Mutations in a minibinder against an aegerolysin-type hemolysin

The site on this aegerolysin-type hemolysin from Ophiocordyceps sinensis poses a mixed chemical problem. Aromatic rings and small alanines offer nonpolar surface, but among them lie exposed backbone groups, an arginine and an aspartate, which need polar partners when covered. Every structure here was modelled, and each effect reflects a computed assessment of the interface, not a measurement.

Target: MAYGQWIMLLITNSIETQIRVQNAQLNFGKFYRGGNKDVEIPLAEVDQVGIPWGAEEQLSSCGRSDAAAGTMGFVDLYDEDTKVCRISWSCPWGAYPNTLKIDDYDPERSQYSVQVEHGDFTSGPIGEVFVNITPNN

Starting binder: MTLEELLKLMNDNGEVSHQDIDYAQEKIMKKFKKNKSFTKLEEEVLEKIVSYFPEFKDFYEEKIKEYQ

The 68-residue binder faced the site mainly with helices 2 and 4 and served as the first working design. Each mutant was made from, and compared with, the working design of the time. Mutated residues are always the binder's.

1. Gln19Thr, Asp22Glu and Gln25Arg altered helix 2. Gln19 had hydrogen-bonded to the backbone of target Leu26 and Asn27, Asp22 had formed a salt bridge with target Arg64, and Gln25 had bonded to the backbone of target Ala68. Binding was predicted to weaken greatly, and no reliable pose emerged. Changed side-chain lengths may have misaligned these bonds.

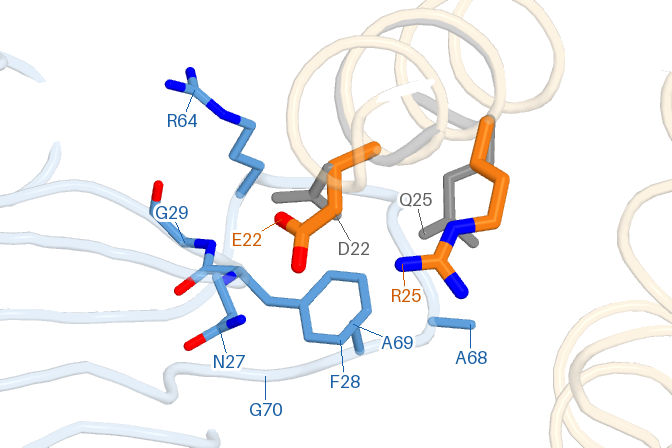
Asp22Glu and Gln25Arg overlaid on the earlier pose near target Phe28, Arg64 and Ala68, with old side chains gray, new ones orange and target residues blue. These views use one predicted model apiece and draw its polar contacts as dashes; some don't hold up in repeat predictions, and the text doesn't count them.

2. Tyr23Glu replaced a hydrogen-bond partner of target Arg64, while Phe56Ile, in helix 4, replaced a ring lying against target Phe28, Ala68 and Ala69. The result was a predicted loss. The pose was uncertain, but isoleucine may have covered that nonpolar patch less fully.

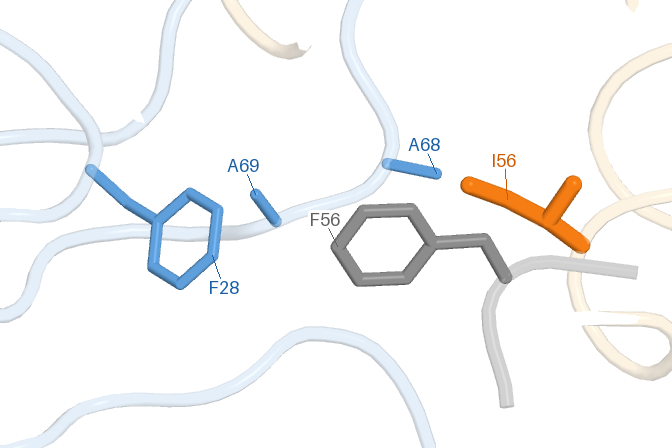
Phe56Ile beside target Phe28, Ala68 and Ala69.

3. Tyr23Lys and Phe56Trp revisited the same contacts with target Arg64 and the Phe28 patch. The pair was predicted to strengthen binding greatly and became the working design. Trp56 kept the phenylalanine's partners, Lys23 lay against Arg64 despite their like charges, and binder Gln19 gained hydrogen bonds to target Gly29 and Arg64. The larger ring may have filled the patch better, although neither mutation was tested alone.

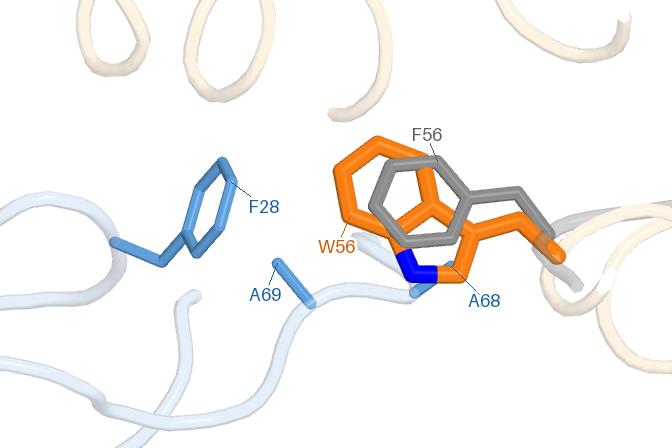
Phe56Trp beside target Phe28, Ala68 and Ala69.

4. Asp22Tyr removed the carboxylate linking target Arg64 and the Gly29 backbone, and Met29Lys changed a helix 2 residue touching target Asp66. A large predicted loss followed, with no dependable pose. Tyrosine could not supply the salt bridge and may have crowded the site.

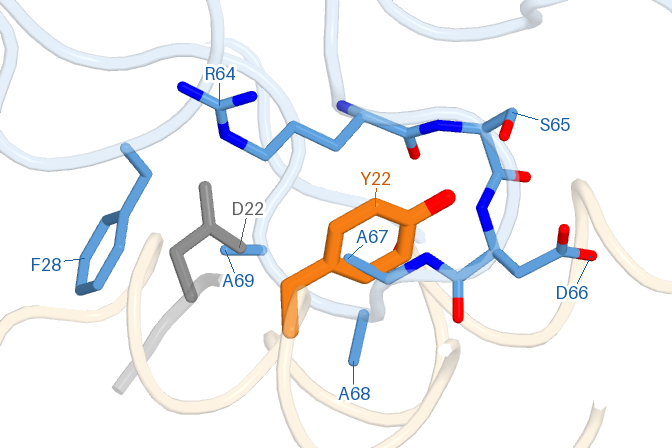
Asp22Tyr overlaid on the earlier pose near target Phe28 and Arg64.

5. Gln25Glu charged the amide bonded to the backbone of target Ala68, and Glu62Gln neutralized a helix 4 residue touching target Trp93. The combination was computed to be strongly unfavorable, and its placement was unresolved. Unlike glutamine, charged glutamate cannot donate a hydrogen bond, which may matter here.

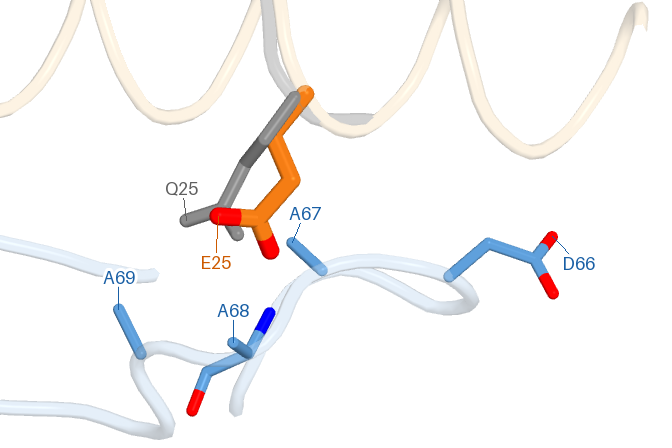
Gln25Glu overlaid on the earlier pose near target Ala67 and Ala68.

6. His18Tyr, Glu26Asp and Met29Ile all fell in helix 2, where His18 had touched target Asn27 and Phe28, Glu26 target Arg64, and Met29 target Asp66. They gave a large predicted gain, and this mutant became the working design. Tyr18 and Ile29 kept those partners, although the histidine's hydrogen bond to Asn27 was lost. Asp26 bonded to the backbone of target Asp66 despite their like charges, and binder Lys30 gained a salt bridge to that aspartate. A closer fit to this loop may explain the shared gain.

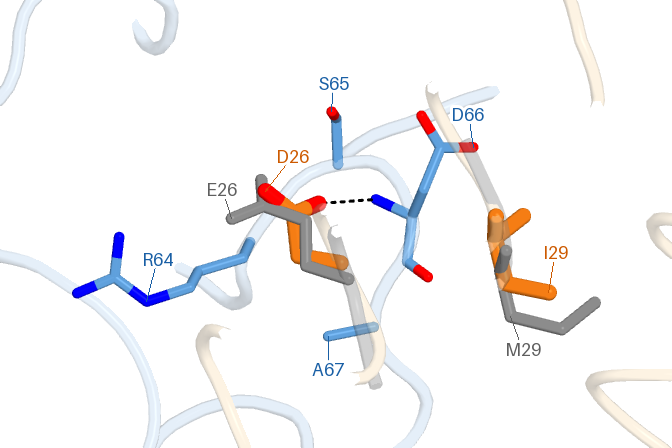
Glu26Asp and Met29Ile beside target Arg64, Ser65 and Asp66.

7. Lys23Glu reversed the charge beside target Arg64, Lys30Tyr replaced the partner of target Ser65 and Asp66, and Tyr67His changed a helix 4 residue bonded to Asp66. Predicted binding fell sharply, and no credible pose remained. Losing the Lys30 salt bridge may have outweighed any new attraction to Arg64.

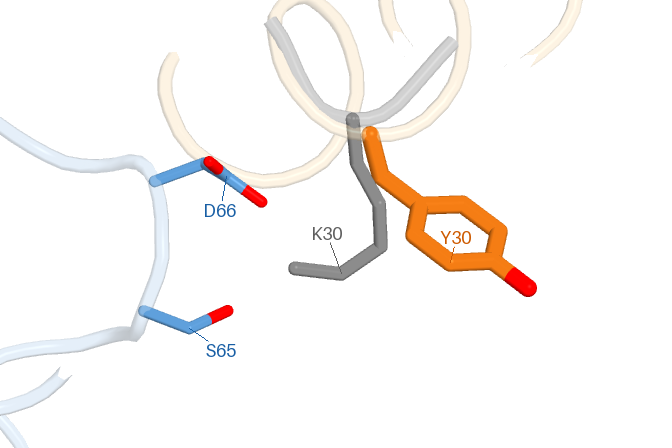
Lys30Tyr overlaid on the earlier pose near target Ser65 and Asp66.

8. Gln25Glu, at the contact with target Ala67 and Ala68, was paired with Phe53Tyr, in a binder loop touching target Phe28. The predicted loss was large and the pose undetermined. Two losses with Glu25 suggested that charge suits these alanines poorly, although the added hydroxyl could also have contributed.

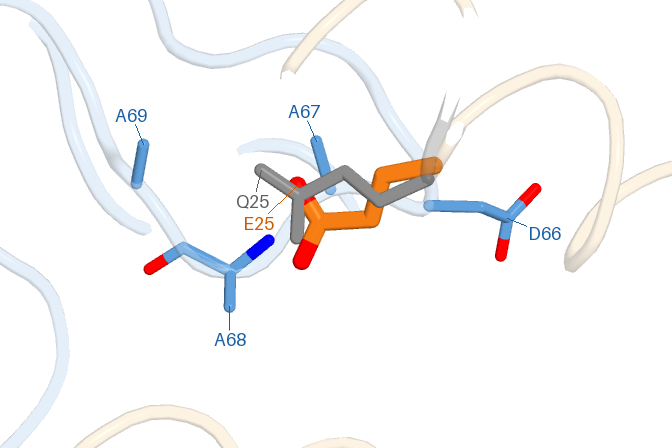
Gln25Glu overlaid on the earlier pose beside target Asp66 through Ala69.

9. Asp26Glu lengthened the residue bonded to the backbone of target Asp66, and Phe59Ile replaced a helix 4 ring spanning target Asp66, Ala67, Ala68 and Trp93. Together they were computed to be highly unfavorable. Glu26 bonded to the backbone of target Ser65 instead, Ile59 reached only Ala68 and Trp93, and binder Lys30 lost both polar links. The hold on the target loop had probably loosened.

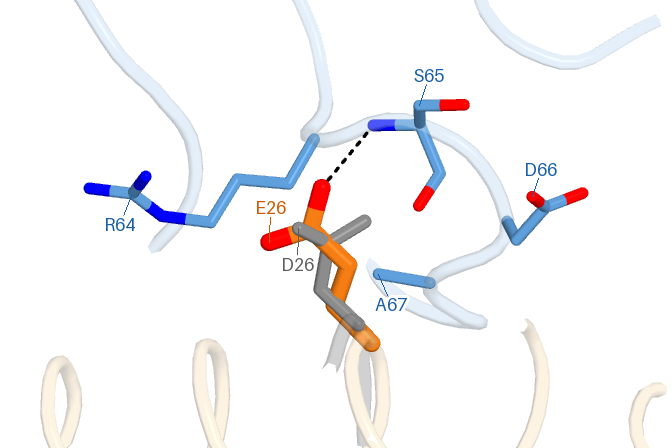
Asp26Glu beside target Arg64, Ser65 and Asp66.

10. Phe53Met and Phe59Ala removed rings that had rested against target Phe28 and Trp93, respectively. Binding was predicted to weaken substantially. No pose could be trusted, but alanine presumably left much of the surface under Phe59 uncovered.

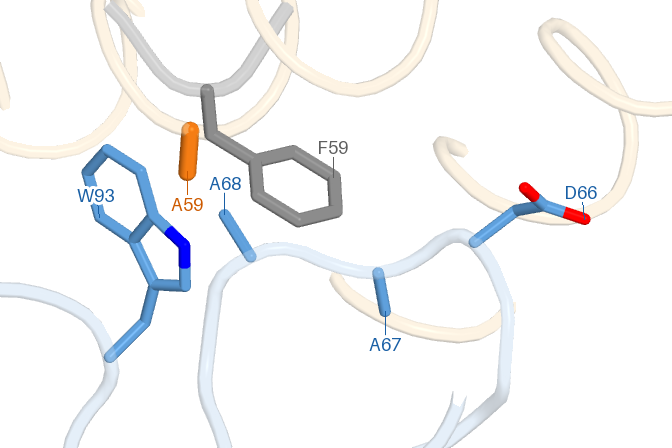
Phe59Ala overlaid on the earlier pose near target Ala68 and Trp93.

11. Lys30Ile and Tyr67Phe changed two polar partners of target Asp66, the first also bonded to target Ser65. This produced a large predicted loss and no settled pose. Neither new side chain could hydrogen-bond, probably leaving the aspartate poorly compensated.

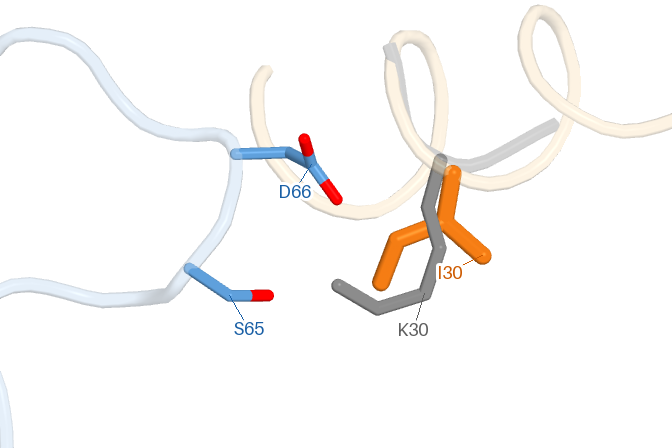
Lys30Ile overlaid on the earlier pose near target Ser65 and Asp66.

12. Asp22Gly and Lys23Arg altered the acidic and basic neighbors of target Arg64. The mutant was predicted to bind far more weakly. Arg23 behaved much as lysine had, but Gly22 only grazed the target, and binder Gln19 lost its bond to Arg64. The missing carboxylate was the likelier cause, perhaps compounded by glycine's poor helix propensity.

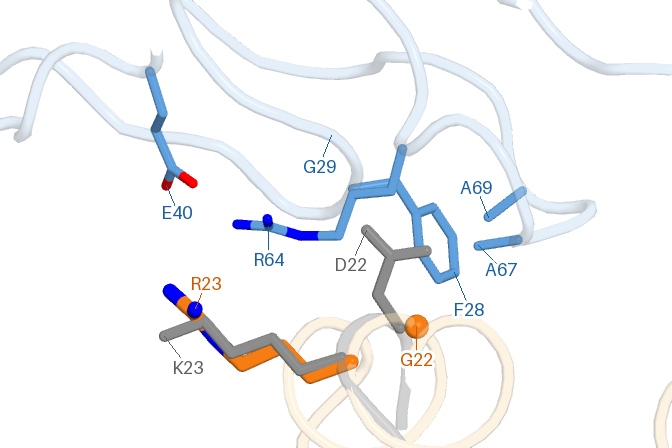
Asp22Gly and Lys23Arg near target Phe28, Gly29 and Arg64.

13. Lys23Phe removed the positive charge beside target Arg64, and Tyr67Phe removed the hydroxyl bonded to target Asp66. The pair was computed to be unfavorable. Phe23 still touched Arg64, whereas Phe67 made no lasting contact. A new salt bridge from binder Lys33 to Asp66 apparently did not compensate.

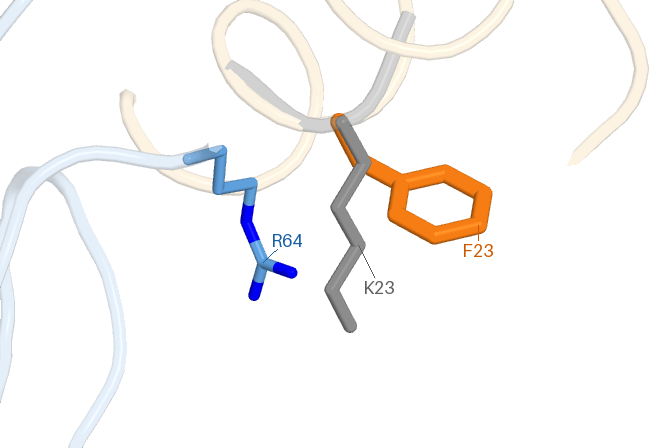
Lys23Phe beside target Arg64.

14. Lys23Glu, Glu55Asp and Phe59Ile changed residues touching target Arg64, Tyr96 and Trp93, respectively. A steep predicted loss resulted, without a well-defined pose. Reduced coverage at position 59 was again plausible, though every mutant containing Glu23 had also fared poorly.

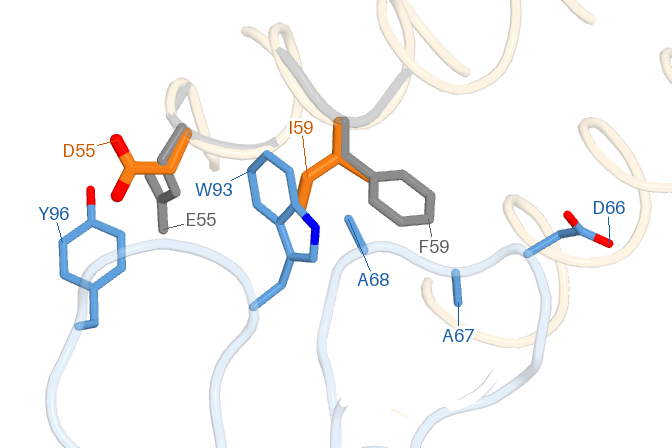
Phe59Ile and Glu55Asp overlaid on the earlier pose near target Trp93 and Tyr96.

15. Gln19Lys replaced the amide bonded to target Asn27, Gly29 and Arg64, while Asp26Glu extended the backbone partner of target Asp66. They were predicted to weaken binding greatly. The binder shifted, Lys19 kept only a main-chain bond to Asn27, and binder Lys30 lost its polar links. Glu26 gained a salt bridge to Arg64, which apparently could not offset these losses.

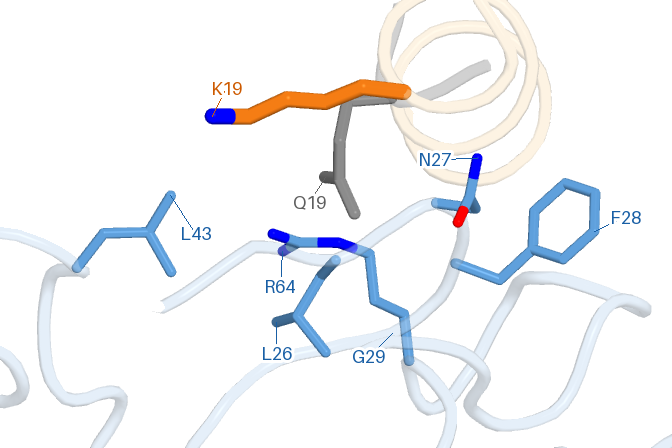
Gln19Lys near target Asn27, Gly29 and Arg64.

16. Tyr18Ser shrank the ring against target Asn27 and Phe28, while Ile29Lys and Lys30Asn changed two neighbors of target Asp66. The computed effect was very unfavorable, leaving the pose in doubt. Serine offered little surface, and a lysine moved one position along may not have replaced the salt bridge.

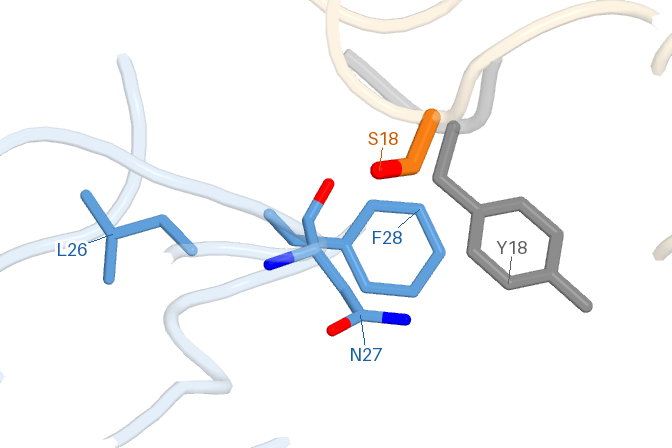
Tyr18Ser overlaid on the earlier pose near target Asn27 and Phe28.

17. Asp22Asn and Lys23Met neutralized two residues touching target Arg64, and Lys63Glu reversed a helix 4 charge paired with target Asp66. The predicted loss was large, with no convincing pose. The mutant probably gave up two salt bridges and introduced repulsion near Asp66.

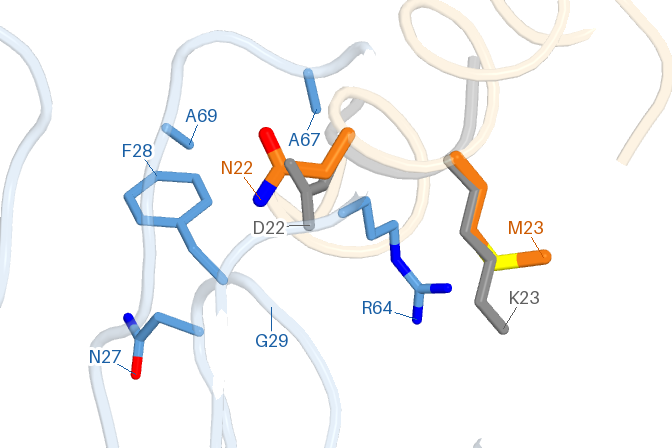
Asp22Asn and Lys23Met overlaid on the earlier pose near target Phe28, Gly29 and Arg64.

The best design was mutant 6, carrying His18Tyr, Tyr23Lys, Glu26Asp, Met29Ile and Phe56Trp. Its interface was confidently modelled, and its predicted binding was far stronger than that of the start.

Final binder: MTLEELLKLMNDNGEVSYQDIDKAQDKIIKKFKKNKSFTKLEEEVLEKIVSYFPEWKDFYEEKIKEYQ

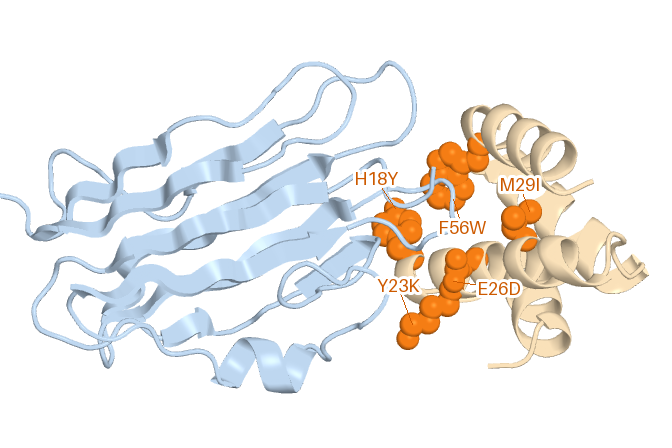
The final complex, with the target pale blue, the binder pale orange and side chains differing from the start as orange spheres.

Because mutations were always combined, individual preferences remain inferences. The predictions favored binder aromatics over the nonpolar surface: Tyr18, Phe53 and Trp56 around target Phe28, and Phe59 between the alanines and target Trp93. They favored neutral amides, Gln19 and Gln25, against target backbone, and short acids at 22 and 26, the first pairing with target Arg64 and the second with the Asp66 backbone. Target Asp66 was best served by binder Lys30, Lys63 and the Tyr67 hydroxyl, with Ile29 alongside.

The predictions argued against shrinking those rings, replacing Asp22, charging position 25, lengthening Asp26 or removing the polar partners of target Asp66. Charge alone was a poor guide, since the best design kept Lys23 beside target Arg64, while every mutant with glutamate there was computed to be unfavorable.